# Side-chain swaps in a minibinder against a GatB/YqeY domain protein

The target was a GatB/YqeY domain-containing protein. Its site was a largely helical surface where hydrophobic side chains lay among charged ones.

Target sequence: MSLKDRLLNDMKESMKNKDKDRLSVIRMARAAILNAEKEKMRELEEGEVIEVLAREVKQRKESLPEFEKGNRPDLVEKIQREIDVLMEYLPKQLTETEIEDIVRQTIMELGANSLKDMGKVMGKLMPQLKGRADGSLVNKIVKQLLQ

Starting minibinder, 94 residues: MTLRERIWAFVEENDVTDEEIERLAPLMAAELLRQEPERVRREGGFGRNGRNARGLTRREALEEVVEEGGRFRRALYLARRYYRPERALERELQ

Backbone model:
């Protein structure tokens, strides 16, 4: 079952269960996918659907400090719940330790030894880490290990 | 009330358009830039290595202020989503 099919089925289930919060998140996720498909003028592949959802999670995580600065703990709570729902549809996220292990292995396989190899290392890593790790964190770890 | 608090209140109380957000967000960006010299002084300025207490050069510190403004802009778009459905529901219940 594709993620798009899962989202549709879960939308119908949330409507039946009268779960307004969950329904709202699923509708937003489906809209984001449709907007991306409209922009590309084609249906998204499964990996691209994952990237859309991961971007929605990242944007929400990046906005949390702004809601905290605005004294809106109610919105922080709502956003955290939305992140939790969206994460149900993403592949299992890698821990920092797991990311570091993969990065070390990739650096060893490529014989990379300096920051000039950064692009080569990232190009090898990102297809296998897509949707499972924050690109900013991966970049930071690669930089630290190639110094 | 701070400018940040006033903008949040406005977005909460109104069904703001994209155009309104694009007018509001630069106000916050300008305020962040206005506050930056005092923030730098409070943090002890830039040391001999050209970096502040956070390890940033002057250029990097300004880049962070710009990024902070961008995060605020994106947060306004996200917040609007929360208030429009709640406001509509409240009207139906009253």
């Amino acid at each position: 079952m594709s993620l798009k099919d899962r989202l549709l089925n879960d939308m119908k289930e949330s409507m039946k269960n009268k779960d307004k919060d969950r329904l709202s998140v699923i509708r937003m996720a489906r809209a984001a996918i449709l907007n991306a498909e409209k922009e590309k003028m084609r249906e998204l592949e499964e990996g691209e659907v994952i990237e859309v959802l991961a971007r929605e999670v990242k944007q929400r995580k990046e906005s949390l400090p702004e809601f905290e600065k605005g004294n809106r703990p109610d919105l922080v709570e709502k956003i955290q719940r939305e992140i939790d729902v969206l994460m149900e549809y993403l592949p299992k996220q890698l821990t920092e330790t797991e990311i570091e292990d993969i990065v070390r292995q990739t650096i060893m396989e490529l014989g990379a030894n300096s920051l000039k190899d950064m692009g080569k290392v990232m190009g090898k890593l990102m297809p296998q880490l897509k949707g499972r790790a924050d690109g900013s964190l991966v970049n930071k770890i690669v930089k630290q290990l190639l110094q | 009330m701070t400018l940040r608090e006033r903008i949040w209140a406005f977005v909460e109380e109104n069904d703001v358009t994209d155009e309104e957000i694009e007018r509001l967000a630069p106000l916050m960006a300008a305020e962040l830039l206005r506050q930056e010299p005092e923030r730098v002084r409070r943090e002890g300025g830039f040391g001999r290595n050209g970096r502040n207490a956070r390890g940033l050069t002057r250029r990097e510190a300004l880049e962070e202020v710009v990024e902070e403004g961008g995060r605020f802009r994106r947060a306004l778009y996200l917040a609007r989503r929360y208030y429009r459905p709640e406001r509509a529901l409240e009207r139906e219940l009253q």

All structures and outcomes described here were computed, and none was measured.

In the starting model, binder helix 3 lay across target F67, L75 and I79, while helix 1 reached target E66, K69 and the loop residue R72. Each variant was built on the best design so far, and its swaps were kept only if it improved on that design. Residues belong to the binder unless marked as the target's.

## Helices 1 and 3 around target E66 and F67

For F72Y+E86R, the predicted binding verdict was strongly unfavorable. F72 in helix 3 had rested against target E66, while E86 in helix 4 had no stable contact. The variant could not be placed reliably on the target, so the effects of the added hydroxyl and the reversed charge remained unresolved.

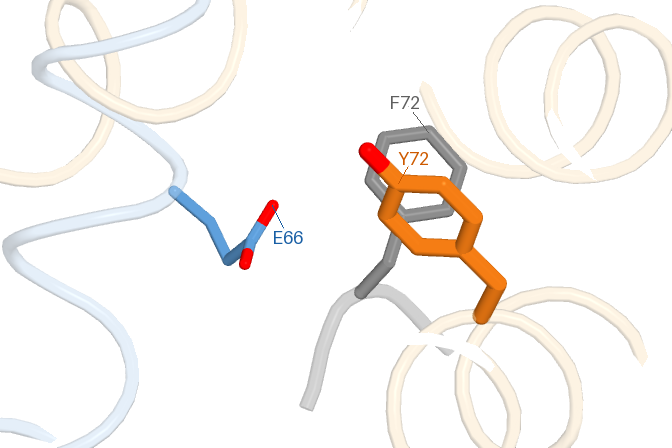
F72Y overlaid on the earlier pose, with the old side chain gray, the new one orange and target E66 blue. Only one of the repeated predictions is pictured each time, with dashes for its possible hydrogen bonds; the text goes by what most predictions agree on, which may be fewer bonds.

With R4Y+F72Y in place, modelled engagement was far worse than for the starting design. R4 in helix 1 had formed a salt bridge with target E66, which tyrosine cannot do, and no dependable binding mode emerged. Either that loss or the recurring F72Y could have been responsible.

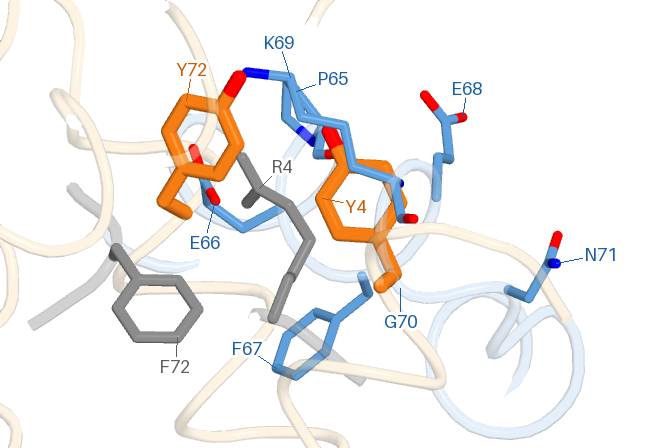
R4Y+F72Y overlaid on the earlier pose, beside target P65 through N71.

The computed verdict on L78E+Y83L was reduced binding. In helix 3, L78 had contacted target R60, F67 and I79, and Y83 had touched target L75 and hydrogen-bonded to target R72. The new arrangement was uncertain, but a charge beside hydrophobic residues and the missing tyrosine hydroxyl were both plausible costs.

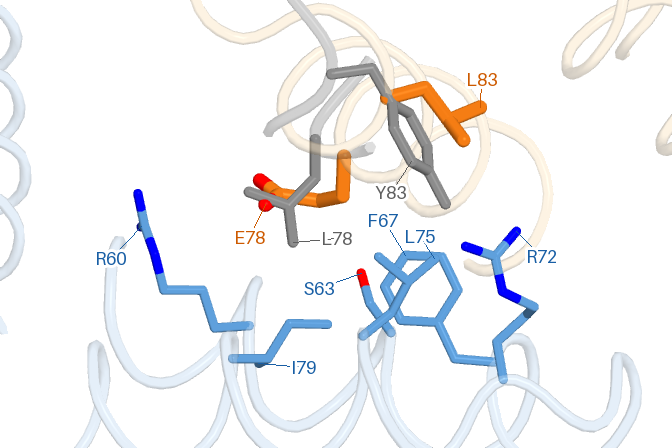
L78E+Y83L with target R60, S63, F67, R72, L75 and I79.

The binder with W8V+Q35E was predicted to underperform the starting design by a wide margin. W8 in helix 1 had leaned on target F67, whereas Q35 in helix 2 had no regular partner. Valine may have been too short to reach the target, although the model gave no trustworthy placement to confirm this.

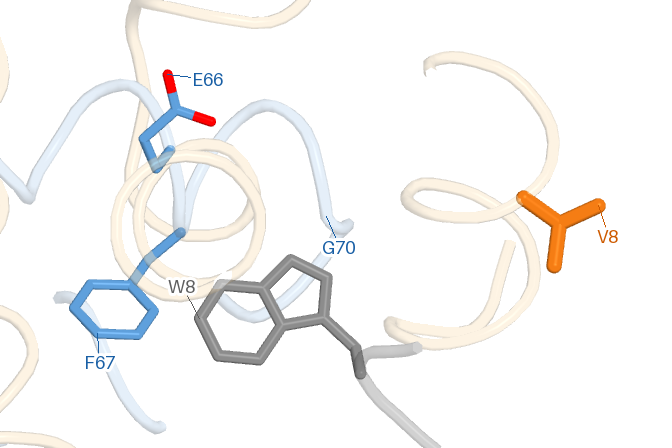
W8V overlaid on the earlier pose, near target E66, F67 and G70.

Next to the starting design, the A75F+L93E variant was predicted to bind far better, and it became the best design so far. F75 in helix 3 met target E66 and F67 as alanine had, probably covering more of their surface with its ring. E93 in helix 4 only grazed target K38, where leucine had made no lasting contact. W8 meanwhile left target F67 for target K69, G70 and a hydrogen bond to target E66. F75 was the likelier contributor, but the swaps were not tested separately.

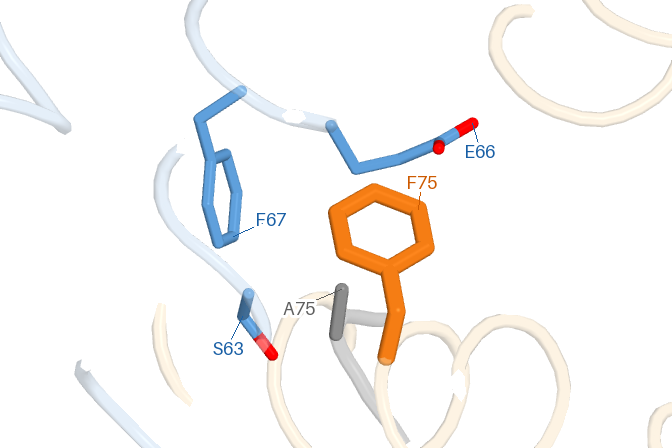
A75F with target S63, E66 and F67.

## The patch at target F67 and L75

For V40E+A79F, the expected effect on binding was unfavorable. Position 40 in helix 2 stayed out of the interface. In helix 3, A79 had touched target F67, whereas F79 reached target L75, and Y82 lost a hydrogen bond to target R60. Several neighbors gained contact with target F67, so the ring may have rearranged the patch without improving its fit.

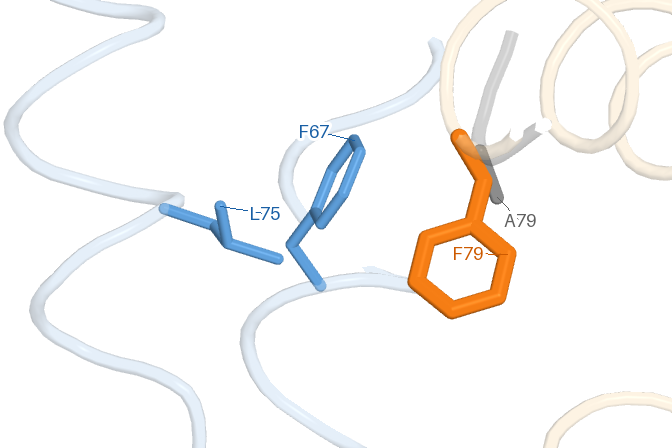
A79F with target F67 and L75.

With W8I+A79F in place, predicted engagement was far poorer than for the best design so far. W8 had contacted target E66, K69 and G70, but I8 found no stable partner. F79 lay against target F67 and L75, and the salt bridge from E12 to target R72 disappeared. Helix 1 appeared to have lost part of its hold.

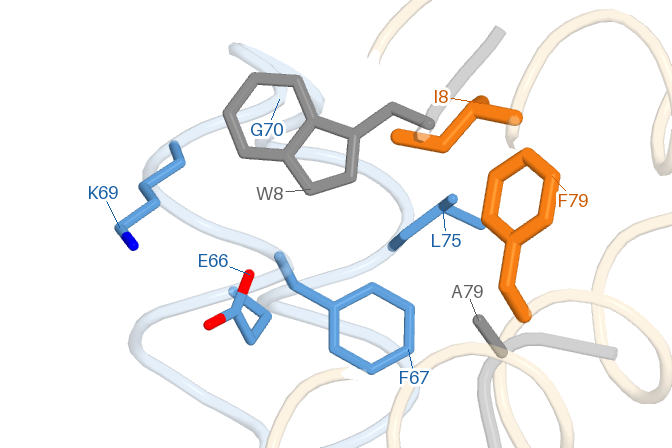
W8I+A79F with target E66, F67, K69, G70 and L75.

The modelled verdict on F75L+E92V was sharply reduced binding. L75 kept the contacts with target E66 and F67 and added target S63, while V92 in helix 4 lost the glutamate's contact with target A31. W8 also gave up its hydrogen bond to target E66. Leucine may have replaced the flat ring poorly, though the helix 4 swap could have shared the blame.

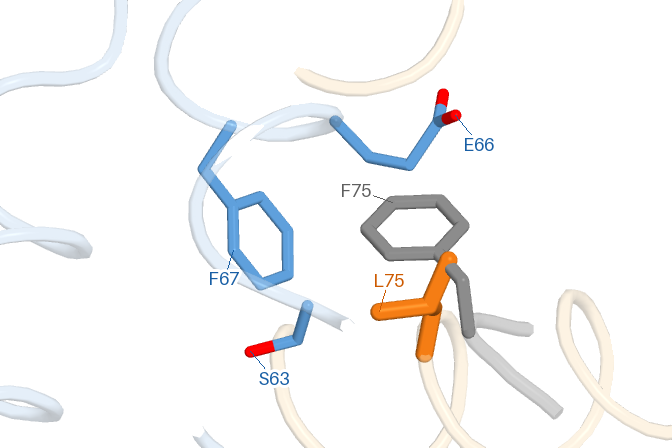
F75L with target S63, E66 and F67.

## The helix 3 face and its polar borders

The binder with E68N+Y82W was predicted to fall far short of the best design so far. E68 had only brushed target K69. Y82 had nestled among target L75, K78, I79 and E82, with hydrogen bonds to target R60 and E82. The variant had no well-defined placement, possibly because tryptophan is bulkier and lacks the tyrosine hydroxyl.

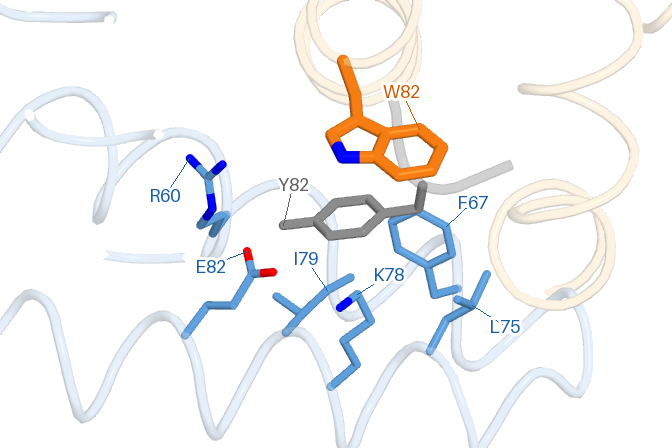
Y82W overlaid on the earlier pose, among target R60, F67, L75, K78, I79 and E82.

Next to the best design so far, the R74K+E92Y variant bound far worse in the prediction. R74 had formed a salt bridge with target E62, and E92 had touched target A31. Lysine preserved the positive charge, yet the complex could not be modelled reliably. The contacts did not explain so large a loss.

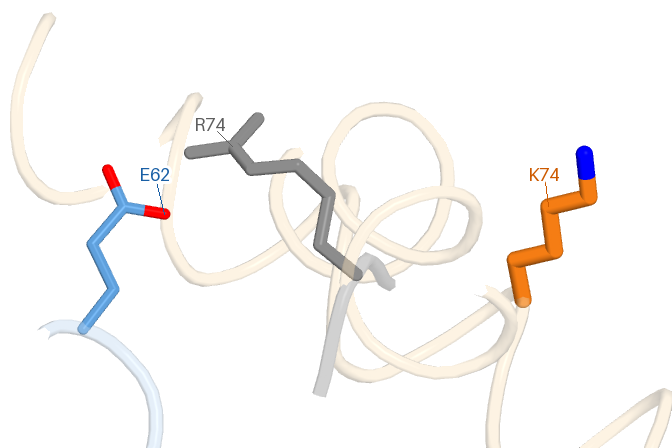
R74K overlaid on the earlier pose, beside target E62.

For L78N+Y83K, the computed binding verdict was strongly unfavorable. N78 exchanged leucine's contact with target R60 for a hydrogen bond to target S63. Y83 had rested on target L75, but K83 only skimmed that residue and target R72, and the binder shifted. The new hydrogen bond apparently did not make up for the lost nonpolar surface.

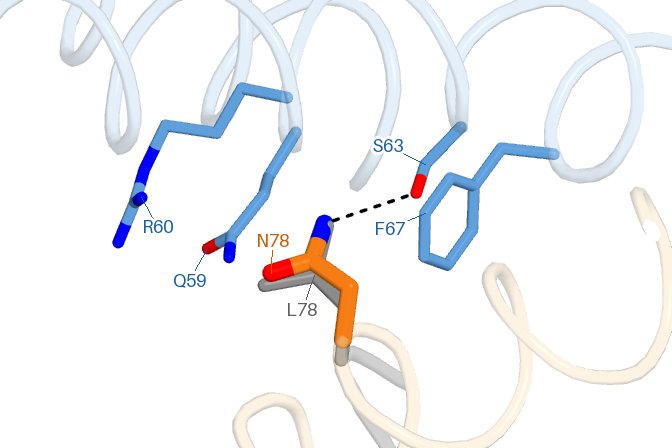
L78N with target Q59, R60, S63 and F67.

With F75W+Y83H in place, the target was expected to be engaged far more weakly than by the best design so far. F75 had covered target E66 and F67, and Y83 had met target L75. The variant's position was unresolved. Tryptophan may have been too large for its space, or histidine too polar for its neighbor.

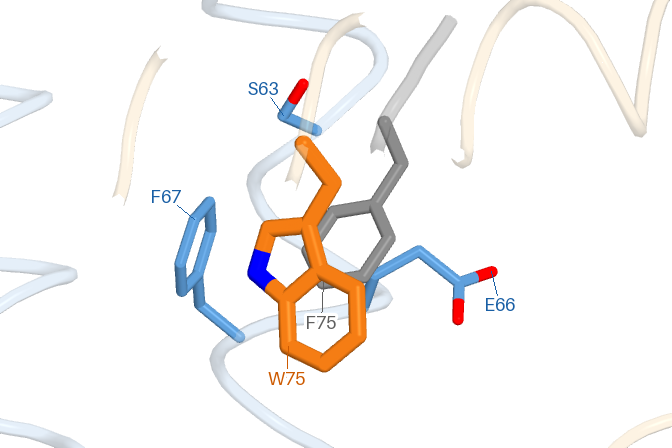
F75W with target S63, E66 and F67.

## Helix 1 and the surface around target R60

The predicted verdict on R4Y+L78F was greatly reduced binding. F78 spread across target Q59, R60, S63 and F67, where leucine had met only target R60. Y4 replaced the salt bridge to target E66 with a hydrogen bond, and W8 lost target E66 and K69 while regaining target F67. As in the earlier R4Y variant, removing the charge was a plausible cost.

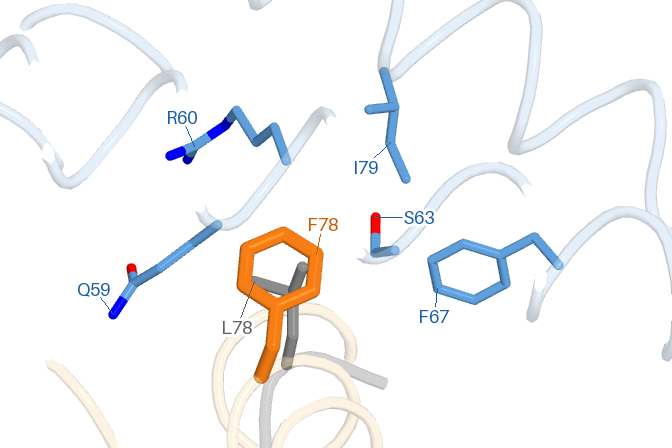
L78F with target Q59, R60, S63, F67 and I79.

The binder with W8I+L78F was predicted to outbind the best design so far, and both swaps were carried forward. I8 settled on target F67 in place of tryptophan's contacts with target E66, K69 and G70. F78 kept target R60 and added target Q59 and S63. The binder shifted, bringing R4 to target G70 and E5 to target G70 and N71, while R74 lost its salt bridge to target E62. Each swap had fared badly with another partner, which suggested that their value depended on the surrounding side chains and the new position.

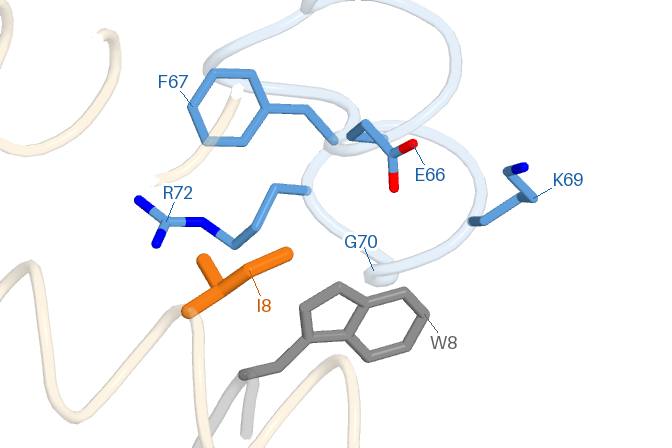
W8I with target E66, F67, K69, G70 and R72.

## The end of helix 3 and the start of helix 4

Next to the updated best design so far, the A79F+P85A variant was computed to bind far worse. A79 had lain just within reach of target F67, and P85 in helix 4 had no persistent contact. No reliable complex emerged. Crowding at position 79 would fit the earlier A79F variants, although removing proline could also have altered the local backbone.

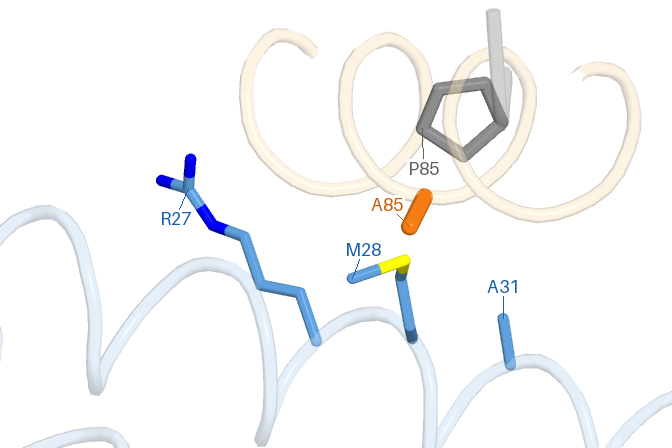
P85A with target R27, M28 and A31.

For M28F+Y82K, the modelled effect on binding was unfavorable. Binder position 28 in helix 2 had no stable contact before or after. Y82 had lain against target M28, I79 and E82, hydrogen-bonding to the last. K82 formed a salt bridge with target E82 but sat near the like charge of target K78, and E68 lost its salt bridge to target K69. The new charge pair probably did not compensate for the missing ring.

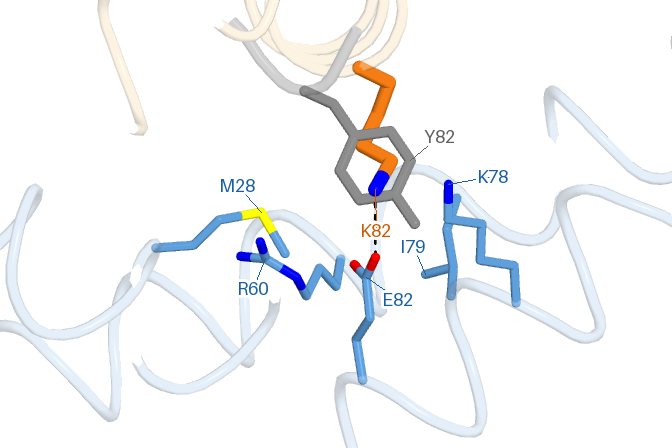
Y82K with target M28, R60, K78, I79 and E82.

## The interface as a whole

The best design overall carried W8I+A75F+L78F+L93E. It was predicted to bind far better than the starting design, and its interface was modelled with confidence.

Final sequence: MTLRERIIAFVEENDVTDEEIERLAPLMAAELLRQEPERVRREGGFGRNGRNARGLTRREALEEVVEEGGRFRRFLYFARRYYRPERALEREEQ

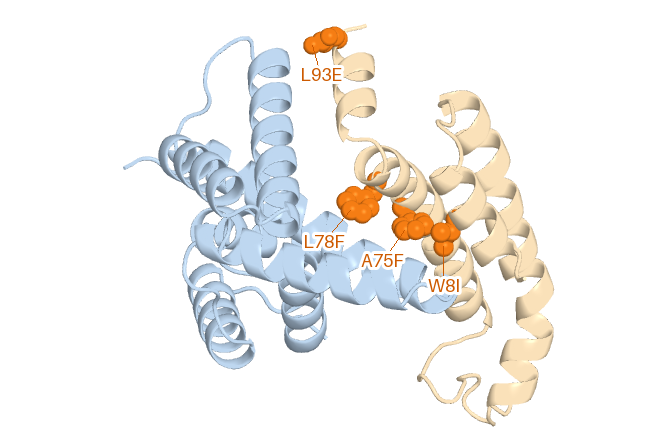
The final complex, with the target pale blue, the binder pale orange and the side chains of W8I+A75F+L78F+L93E as orange spheres.

The predictions favored an aromatic face on helix 3. F75 covered target S63, E66 and F67, and F78 lay along target Q59, R60 and S63. Y82 combined contact with target M28 and I79 with a hydrogen bond to target E82, while Y83 met target F67 and L75. From helix 1, the hydrophobic I8 reached target F67 when paired with F78. Around this core, the favored design held complementary charges, with salt bridges from R4 to target E66, E12 to target R72, E68 to target K69 and R81 to target E56.

The predictions disfavored variants with phenylalanine at 79, leucine or tryptophan at 75, glutamate or asparagine at 78, valine at 8, tyrosine at 4 or 72, or any tested replacement of Y82 or Y83. Because all swaps came in pairs, these preferences were inferences. Together they pointed to closely fitted rings at 75 and 78, a small side chain at 79, tyrosines at 82 and 83, and a border of charges opposite to the target's.